# Minibinder design against a Spirochaetia AraC effector-binding domain-containing protein

Target sequence: MGVVSNIGLYEVAEQWVASIRTVLRFEEFPSVAQESYGMITKVMHEKGVLPSSPPFVCYHNADLQQLDVEMGFPIAKELPLEHAQVTCHMIPSRRVVSALFQGPYEESDVLLAQIFQWIAEHGYEPEGSIYNSYLNDEERPKEELLTNIGVVIR

Starting binder: PFTLKGGFTQFFALLFRDHGGPDSPEYKRIAEKIRSTDLDSMSDEEFRAFMEEVEREIEALSQ

Predicted starting complex, target first:
């Protein structure tokens, strides 16, 4: 369990997403996320659109009292929609330092710390955004969970 | 479907990046408290109370 890949720098292509972005207190996040993914999947199902990749969370800042967080699914192409909370937009291309973590989500801080150390050692600067992609189903035992963790750099 | 309570620990990596990082005794103590807690079994009220306690400990570090 733990870090199960090398830490690497990747050029990540622009990507359409269907998402909800909101500002909340972190203690609200688990229930807001459940509601948000429910709304997103409902809208996608009504439009006949499937996710092109696993669901993601992006932390756009680190202020736990005013956490700017985005939750969503990558999708293959633009999805025209009018919804109170769900939007479709293009995440622009970016450079990301990332690796894979296997295990309980509460143990994944070890990998994020290693990624920040890697960024500093290689002379890069974090941009502020941190992506988590949840590669398999939470119904698995916690030791089998796979998470891709990536820090956007300048 | 997602129980994302555990994702909170990533903020410790952010908080301590410039304060000794994972080797900091304060980082180790708070991170172990979170890791040893069965967060997924908590009610929403229990999780909120737990998070308020952890946030107070974090605030004490910034004094």
């Amino acid at each position: 369990m733990g870090v199960v890949s090398n830490i690497g720098l990747y050029e990540v292509a622009e990507q359409w997403v269907a998402s909800i972005r909101t500002v909340l207190r972190f203690e609200e996040f688990p229930s807001v996320a459940q509601e948000s993914y429910g709304m997103i999947t409902k809208v996608m199902h009504e439009k006949g659109v499937l996710p092109s990749s696993p669901p993601f969370v992006c932390y756009h800042n680190a202020d736990l009292q005013q956490l700017d967080v985005e939750m969503g699914f990558p999708i293959a192409k633009e999805l025209p929609l009018e919804h109170a909370q769900v939007t479709c937009h293009m995440i622009p291309s970016r450079r990301v330092v990332s690796a894979l973590f296997q295990g309980p989500y509460e143990e994944s801080d070890v990998l994020l710390a290693q990624i920040f150390q890697w960024i500093a050692e290689h002379g890069y600067e974090p941009e502020g955004s941190i992506y988590n992609s949840y590669l398999n189903d939470e119904e698995r035992p916690k030791e089998e969970l796979l998470t891709n963790i990536g820090v956007v750099i300048r | 479907p997602f129980t994302l309570k555990g994702g909170f620990t990533q903020f410790f990596a952010l908080l301590f990046r410039d304060h000794g990082g994972p080797d900091s005794p304060e980082y180790k103590r708070i991170a172990e408290k979170i890791r040893s807690t069965d967060l997924d079994s908590m009610s929403d009220e229990e999780f909120r109370a737990f998070m308020e306690e952890v946030e107070r400990e974090i605030e004490a570090l910034s004094q």

All structures and binding outcomes described here were computed, not measured.

## The N-terminal loop and first helix

The first step, Phe2Arg/Met51Pro, was predicted to impair binding relative to the starting design, which remained the current lead. Binder Phe2, in the N-terminal loop, had rested against target Tyr37, Pro55, Tyr134 and Glu138, and Met51, in the third helix, against target Phe26 and Glu27. The variant could not be placed reliably. Arginine may have suited the aromatic patch poorly, and proline may have distorted the helix.

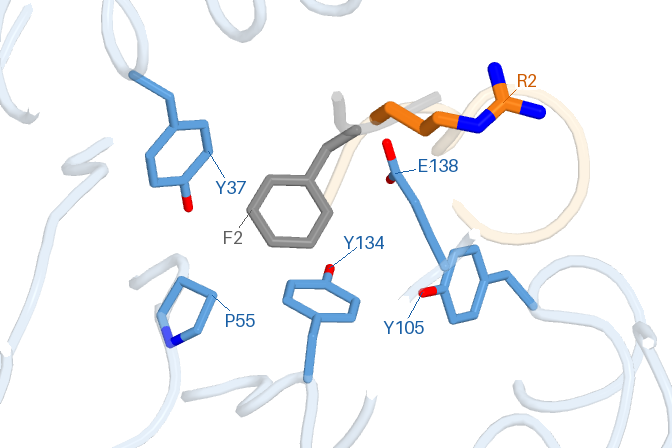
Phe2Arg near target Tyr37, Pro55 and Tyr134, with the old side chain gray, the new one orange and target residues blue. Here and below, any dashes link polar atoms that lie close in one sampled model; a bond that most other predictions lack is treated as absent in the text.

Leu4Gln/Thr9Asp, both in the first helix, also impaired predicted binding and left the pose uncertain. Binder Leu4 had touched target Phe29 and Tyr134, while Thr9 had hydrogen-bonded to the backbone of target Glu106, beside Asp109. Glutamine plausibly weakened a hydrophobic contact, and aspartate would have faced acidic neighbours.

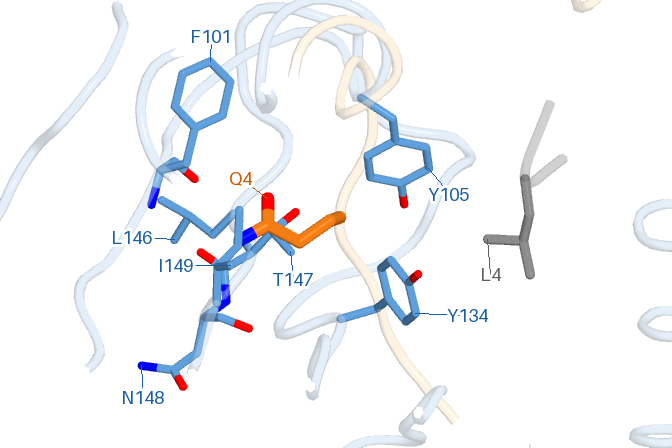
Leu4Gln, overlaid on the earlier pose, near target Tyr105 and Tyr134.

Leu14Asp/Arg35Glu was predicted to impair binding. Binder Leu14 had packed against target Phe116 and Ile130, and Arg35, in the second helix, had formed a salt bridge with target Asp109. No dependable pose emerged, but a charge on a hydrophobic patch and a reversed charge at a salt bridge were both likely liabilities.

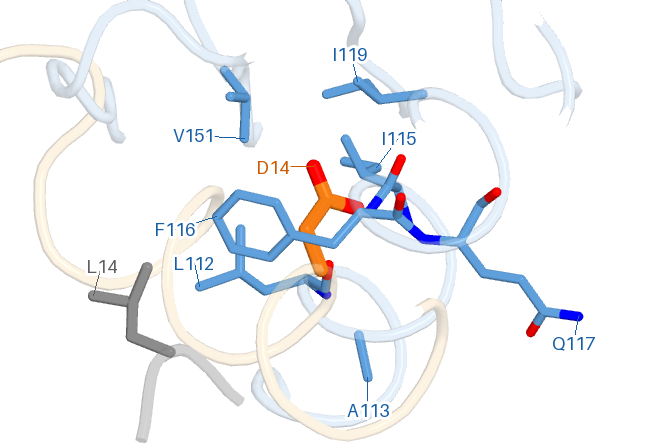
Leu14Asp, overlaid on the earlier pose, near target Leu112 and Phe116.

With Pro1Arg/Thr9His, modelled binding was again impaired. Binder Pro1 had only grazed target Gln34 and Glu138, whereas Thr9 had sat closely against target Glu106 and Asp109. Histidine may have been too bulky there, although the new contacts could not be established.

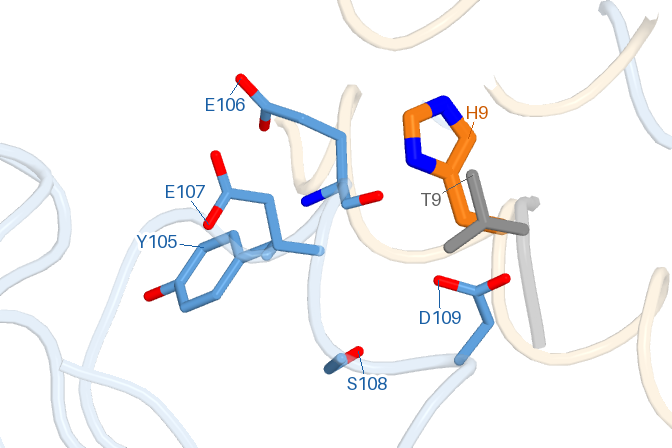
Thr9His near target Tyr105, Glu106 and Asp109.

Thr3Lys/Phe11Gln left predicted binding about unchanged and was not kept. Binder Lys3 preserved the loop's backbone hydrogen bond to target Glu138. In the first helix, Gln11 retained phenylalanine's contacts with target Phe26 and Leu64 but lost Tyr59, Ala62 and Leu67. New packing elsewhere, including Lys3 against target Glu138, may have compensated.

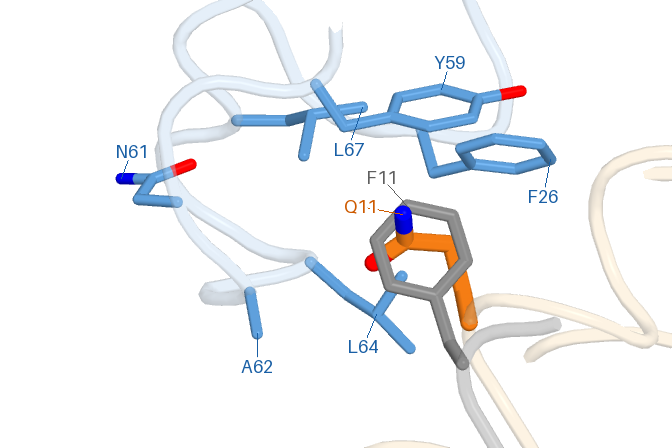
Phe11Gln near target Phe26, Tyr59 and Leu64.

Thr3Lys/Gln10Tyr was predicted to impair binding and gave no trustworthy pose. Binder Gln10, in the first helix, had hydrogen-bonded to target Ser108 and Asn132 while touching Leu112. Since Thr3Lys had just been tolerated in another pairing, tyrosine was the likelier cause: its rigid ring cannot readily reproduce an amide's hydrogen bonds.

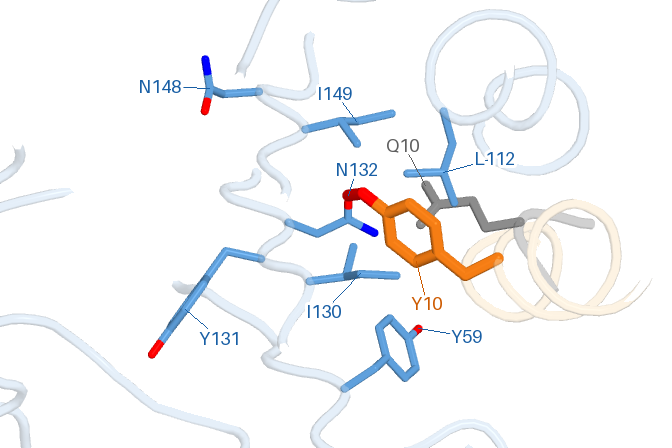
Gln10Tyr near target Leu112, Ile130 and Asn132.

Phe2Leu/Leu4Phe made little difference to predicted binding and was set aside. Binder Phe4 kept leucine's contacts and added target Ala33, Tyr37 and Val57. Meanwhile, binder Leu2 shifted to target Tyr105 and Leu145, and Thr3 lost its backbone bond to target Glu138. One aromatic ring seemed to have partly taken over from the other.

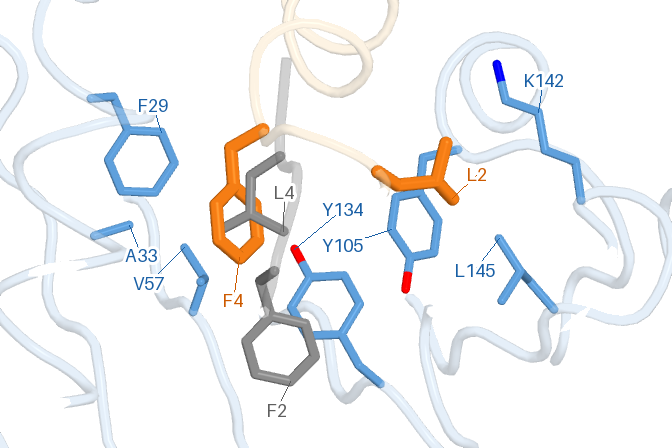
Phe2Leu/Leu4Phe near target Phe29, Val57, Tyr105 and Leu145.

## The first two helices and the target's acidic patch

Phe8Trp/Ile34Val was predicted to impair binding. Binder Phe8, in the first helix, had lain against target Phe26 and Leu64, while Ile34, in the second, scarcely reached target Glu106. Tryptophan may have overfilled the hydrophobic site, but the pose was too uncertain to tell.

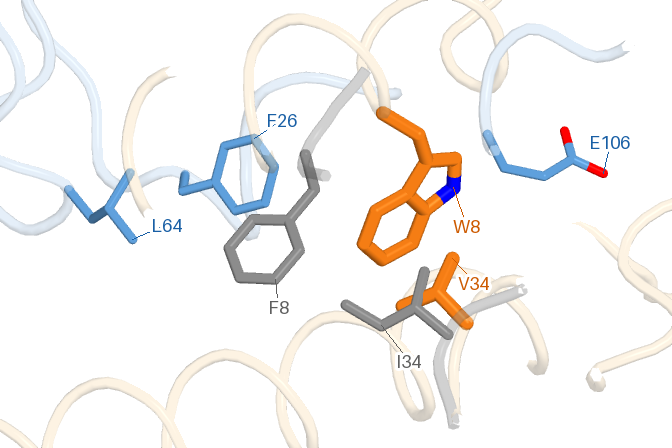
Phe8Trp/Ile34Val with target Phe26, Leu64 and Glu106.

Ile34Leu/Arg35Gln likewise impaired computed binding, leaving no clear arrangement. The mutation at binder position 34 was conservative and peripheral, whereas neutral glutamine could not replace the salt bridge to target Asp109, making that loss the more plausible explanation.

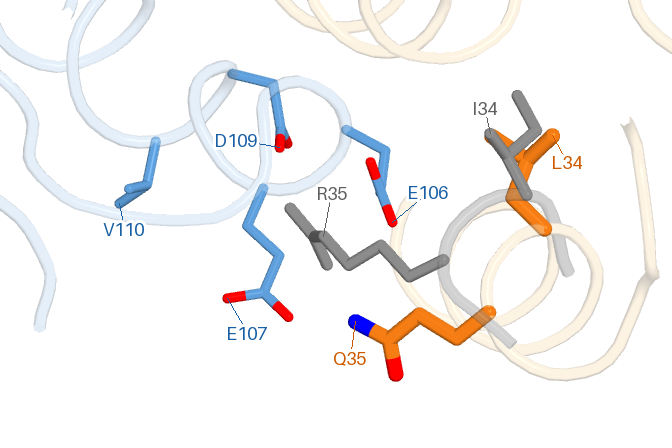
Ile34Leu/Arg35Gln near target Glu106, Glu107 and Asp109.

Thr3Ala/Thr9Ser was predicted to improve binding greatly and became the current lead. Binder Ala3 gave up the backbone bond to target Glu138. Ser9 kept threonine's contacts with target Glu106 and Asp109 and added a hydrogen bond to the backbone of target Tyr105. Farther away, binder Arg48 gained a salt bridge with target Glu27, and binder Glu52 no longer sat near that like charge. Shedding threonine's methyl group may have let the helix settle better, though neither mutation was tested alone.

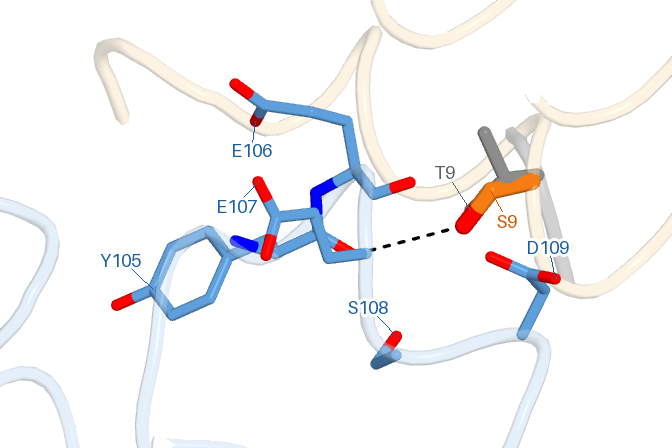
Thr9Ser near target Tyr105, Glu106 and Asp109.

Against this new lead, Leu14Ala/Arg35Lys was predicted to impair binding severely, and its placement was unresolved. Alanine was probably too short to replace binder Leu14 against target Leu112, Phe116 and Ile130. Lysine kept the positive charge but may have paired less well than arginine with target Asp109.

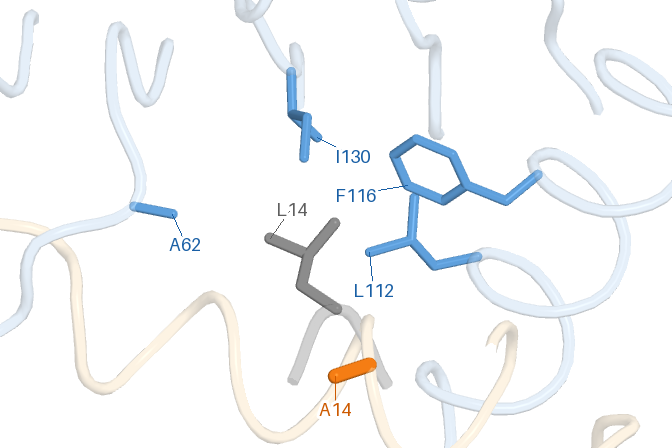
Leu14Ala, overlaid on the earlier pose, near target Leu112, Phe116 and Ile130.

Arg17Leu/Pro22Gly strongly impaired predicted binding. Binder Leu17, in the first helix, still touched target Phe116, but Gly22, in the following loop, lost proline's contacts with target Ala113 and Gln117. Hydrogen bonds from binder Ser9 to target Tyr105 and from binder Tyr27 to target Asp109 also disappeared. A more flexible loop may have loosened the adjoining helices.

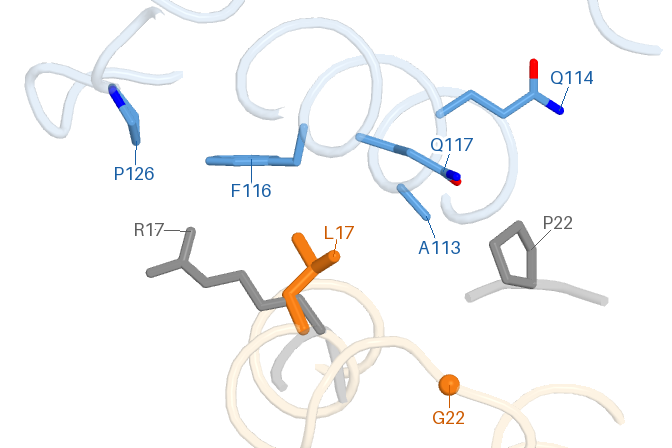
Arg17Leu/Pro22Gly near target Ala113, Phe116 and Gln117.

## The third helix and the interface rim

Asp44Arg/Phe47Glu was predicted to impair binding sharply, with no reliable pose. Both binder residues had touched target Glu27 from the third helix, and Phe47 had also met target Phe26. Although arginine might have complemented the target's charge, glutamate probably sacrificed aromatic packing and introduced repulsion.

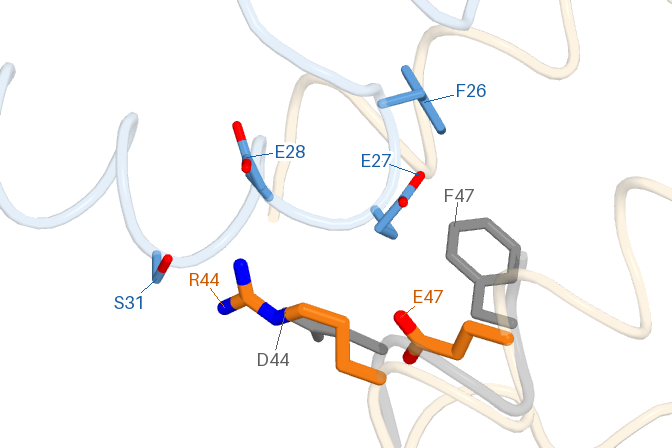
Asp44Arg/Phe47Glu, overlaid on the earlier pose, near target Phe26 and Glu27.

Pro1Val/Arg17Thr also greatly impaired modelled binding. Binder Pro1 had leaned on target Tyr37, and Arg17 on target Phe116. Threonine is shorter than arginine and less favourable in a helix, but without a credible pose the cause stayed open.

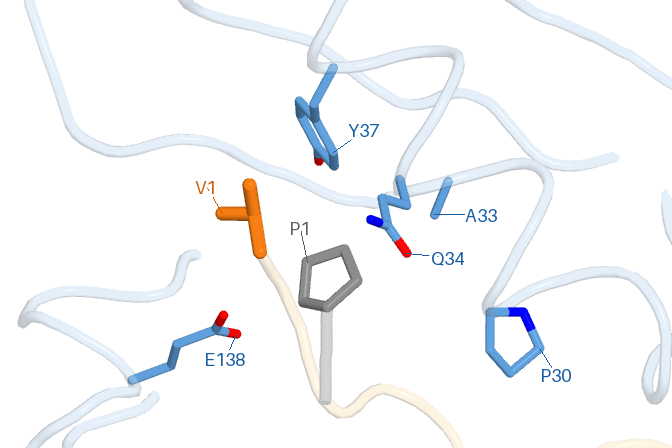
Pro1Val near target Gln34, Tyr37 and Glu138.

Gly6Tyr/Asp44Trp was predicted to impair binding markedly, despite adding contacts. Where glycine had barely reached the target from the first helix, Tyr6 packed against target Tyr105 and hydrogen-bonded to Tyr134. Binder Trp44 covered target Glu27 and Pro30. However, binder Leu4 and Lys5 lost target Phe29 and Pro30, respectively, and Ser9 lost its bond to target Tyr105. The large rings may have displaced the binder, though these contacts alone did not explain the outcome.

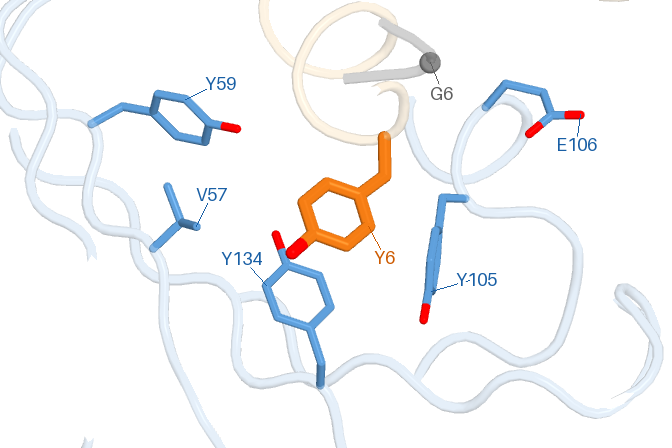
Gly6Tyr near target Tyr105 and Tyr134.

## The first helix and the target's hydrophobic surface

Leu4Phe/Leu14His heavily impaired predicted binding and left the binder's position undefined. Leu4Phe, at the contact with target Phe29, had been tolerated earlier in a different background. Suspicion therefore fell on histidine, perhaps too polar for target Leu112, Phe116 and Ile130.

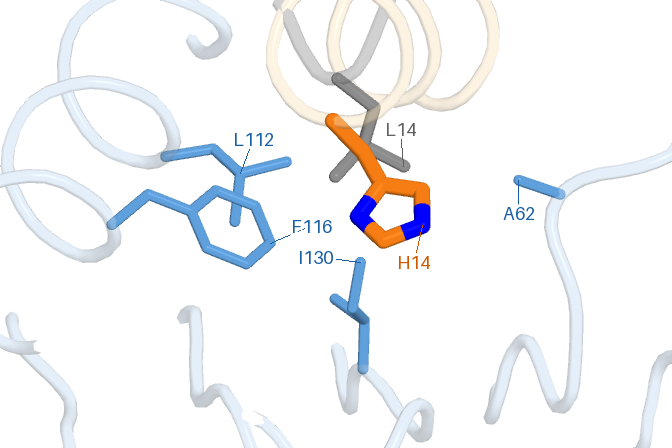
Leu14His near target Leu112, Phe116 and Ile130.

Gly6Ala/Leu14Tyr was predicted to improve binding greatly and was carried forward as the current lead. Binder Ala6 packed against target Tyr105, while Tyr14 kept target Phe116 and exchanged Leu112 and Ile130 for Ala62. Binder Phe2 replaced Leu4 against target Phe29. Alanine may have steadied the helix and filled a small gap, and tyrosine's ring may have spanned the hydrophobic surface better, but their contributions were not separated. Binder Ser9 lost its bond to target Tyr105 here too, suggesting that it was dispensable.

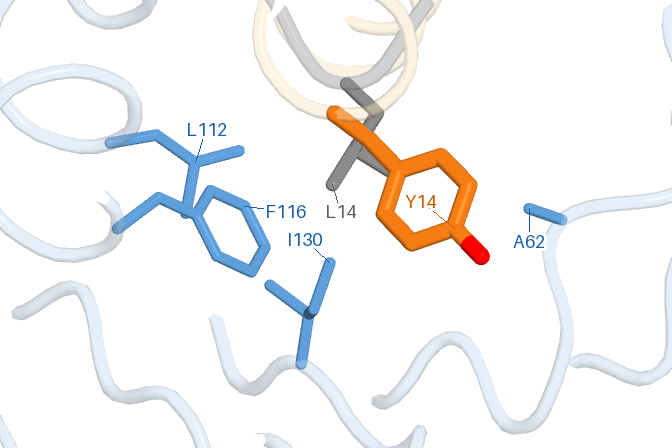
Leu14Tyr near target Ala62 and Phe116.

From there, Leu4Tyr/Phe11Asn was predicted to impair binding severely, and no convincing pose was found. Binder Leu4 had by then lain against target Phe26, Glu27 and Pro30, and Phe11 against target Ala62 and Leu64. Tyrosine may have crowded its site, while asparagine lacked the reach of the glutamine tolerated earlier.

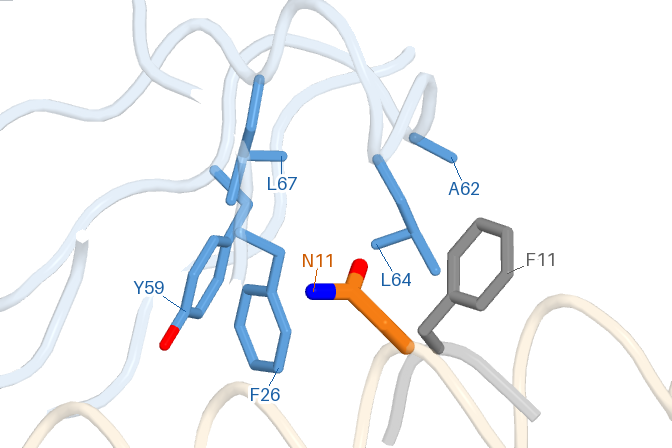
Phe11Asn near target Phe26, Ala62 and Leu64.

Ala13Gly/Arg48Ala substantially impaired predicted binding. Binder Ala13 had nestled against target Asp109, Leu112 and Ala113, whereas glycine made only glancing contact and may have destabilised the helix. Binder Ala48 lost the salt bridge to target Glu27. Either loss could have mattered.

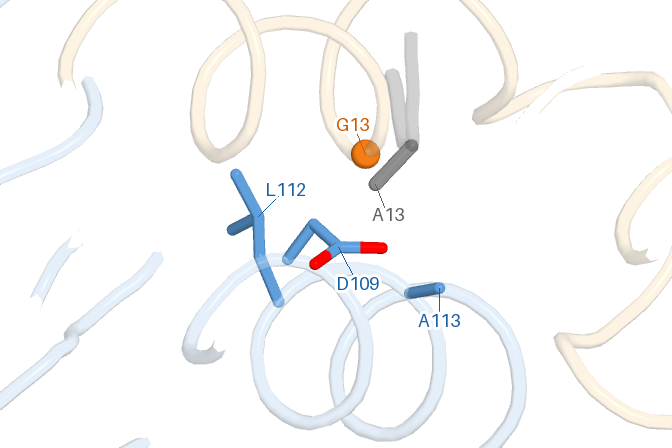
Ala13Gly near target Asp109, Leu112 and Ala113.

## The whole interface

The best design carried Thr3Ala/Gly6Ala/Thr9Ser/Leu14Tyr. It was predicted to bind far better than the starting binder, with a confidently modelled interface.

Final sequence: PFALKAGFSQFFAYLFRDHGGPDSPEYKRIAEKIRSTDLDSMSDEEFRAFMEEVEREIEALSQ

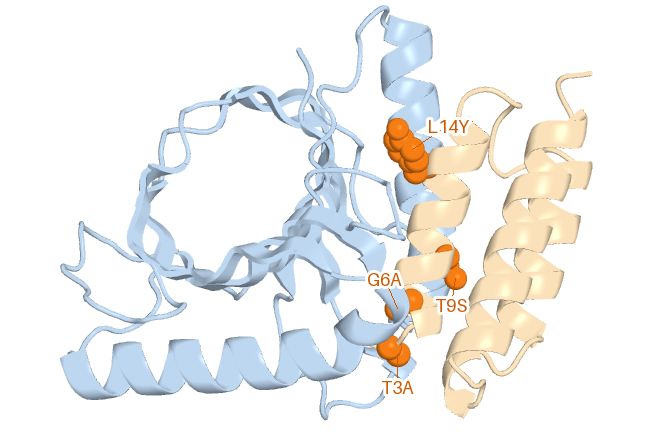
The final complex, with the target pale blue, the binder pale orange and the side chains of Thr3Ala/Gly6Ala/Thr9Ser/Leu14Tyr as orange spheres.

Because mutations came in pairs, preferences at single positions remained inferences. The predictions favoured an interface centred on the binder's first helix, with small residues at close approaches: Ala6 against target Tyr105, Ser9 bonding to the backbone of target Glu106, and Ala13 against target Leu112 and Ala113. Binder Gln10 supplied an amide for target Ser108 and Asn132. Larger side chains covered the hydrophobic surfaces, with binder Phe2 at target Phe29 and Tyr37, Leu4 and Phe8 at target Phe26, Phe11 at target Leu64, and Tyr14 and Arg17 at target Phe116.

Around this core, the predictions favoured keeping binder Pro22 in the loop, Tyr27 and Arg35 facing target Asp109, Phe47 against target Phe26, and Arg48 paired with target Glu27. They disfavoured variants with acidic residues at binder positions 9, 14, 35 or 47, bulkier rings at 6, 8, 9 or 10, alanine or histidine at 14, or a new glycine or proline within a helix.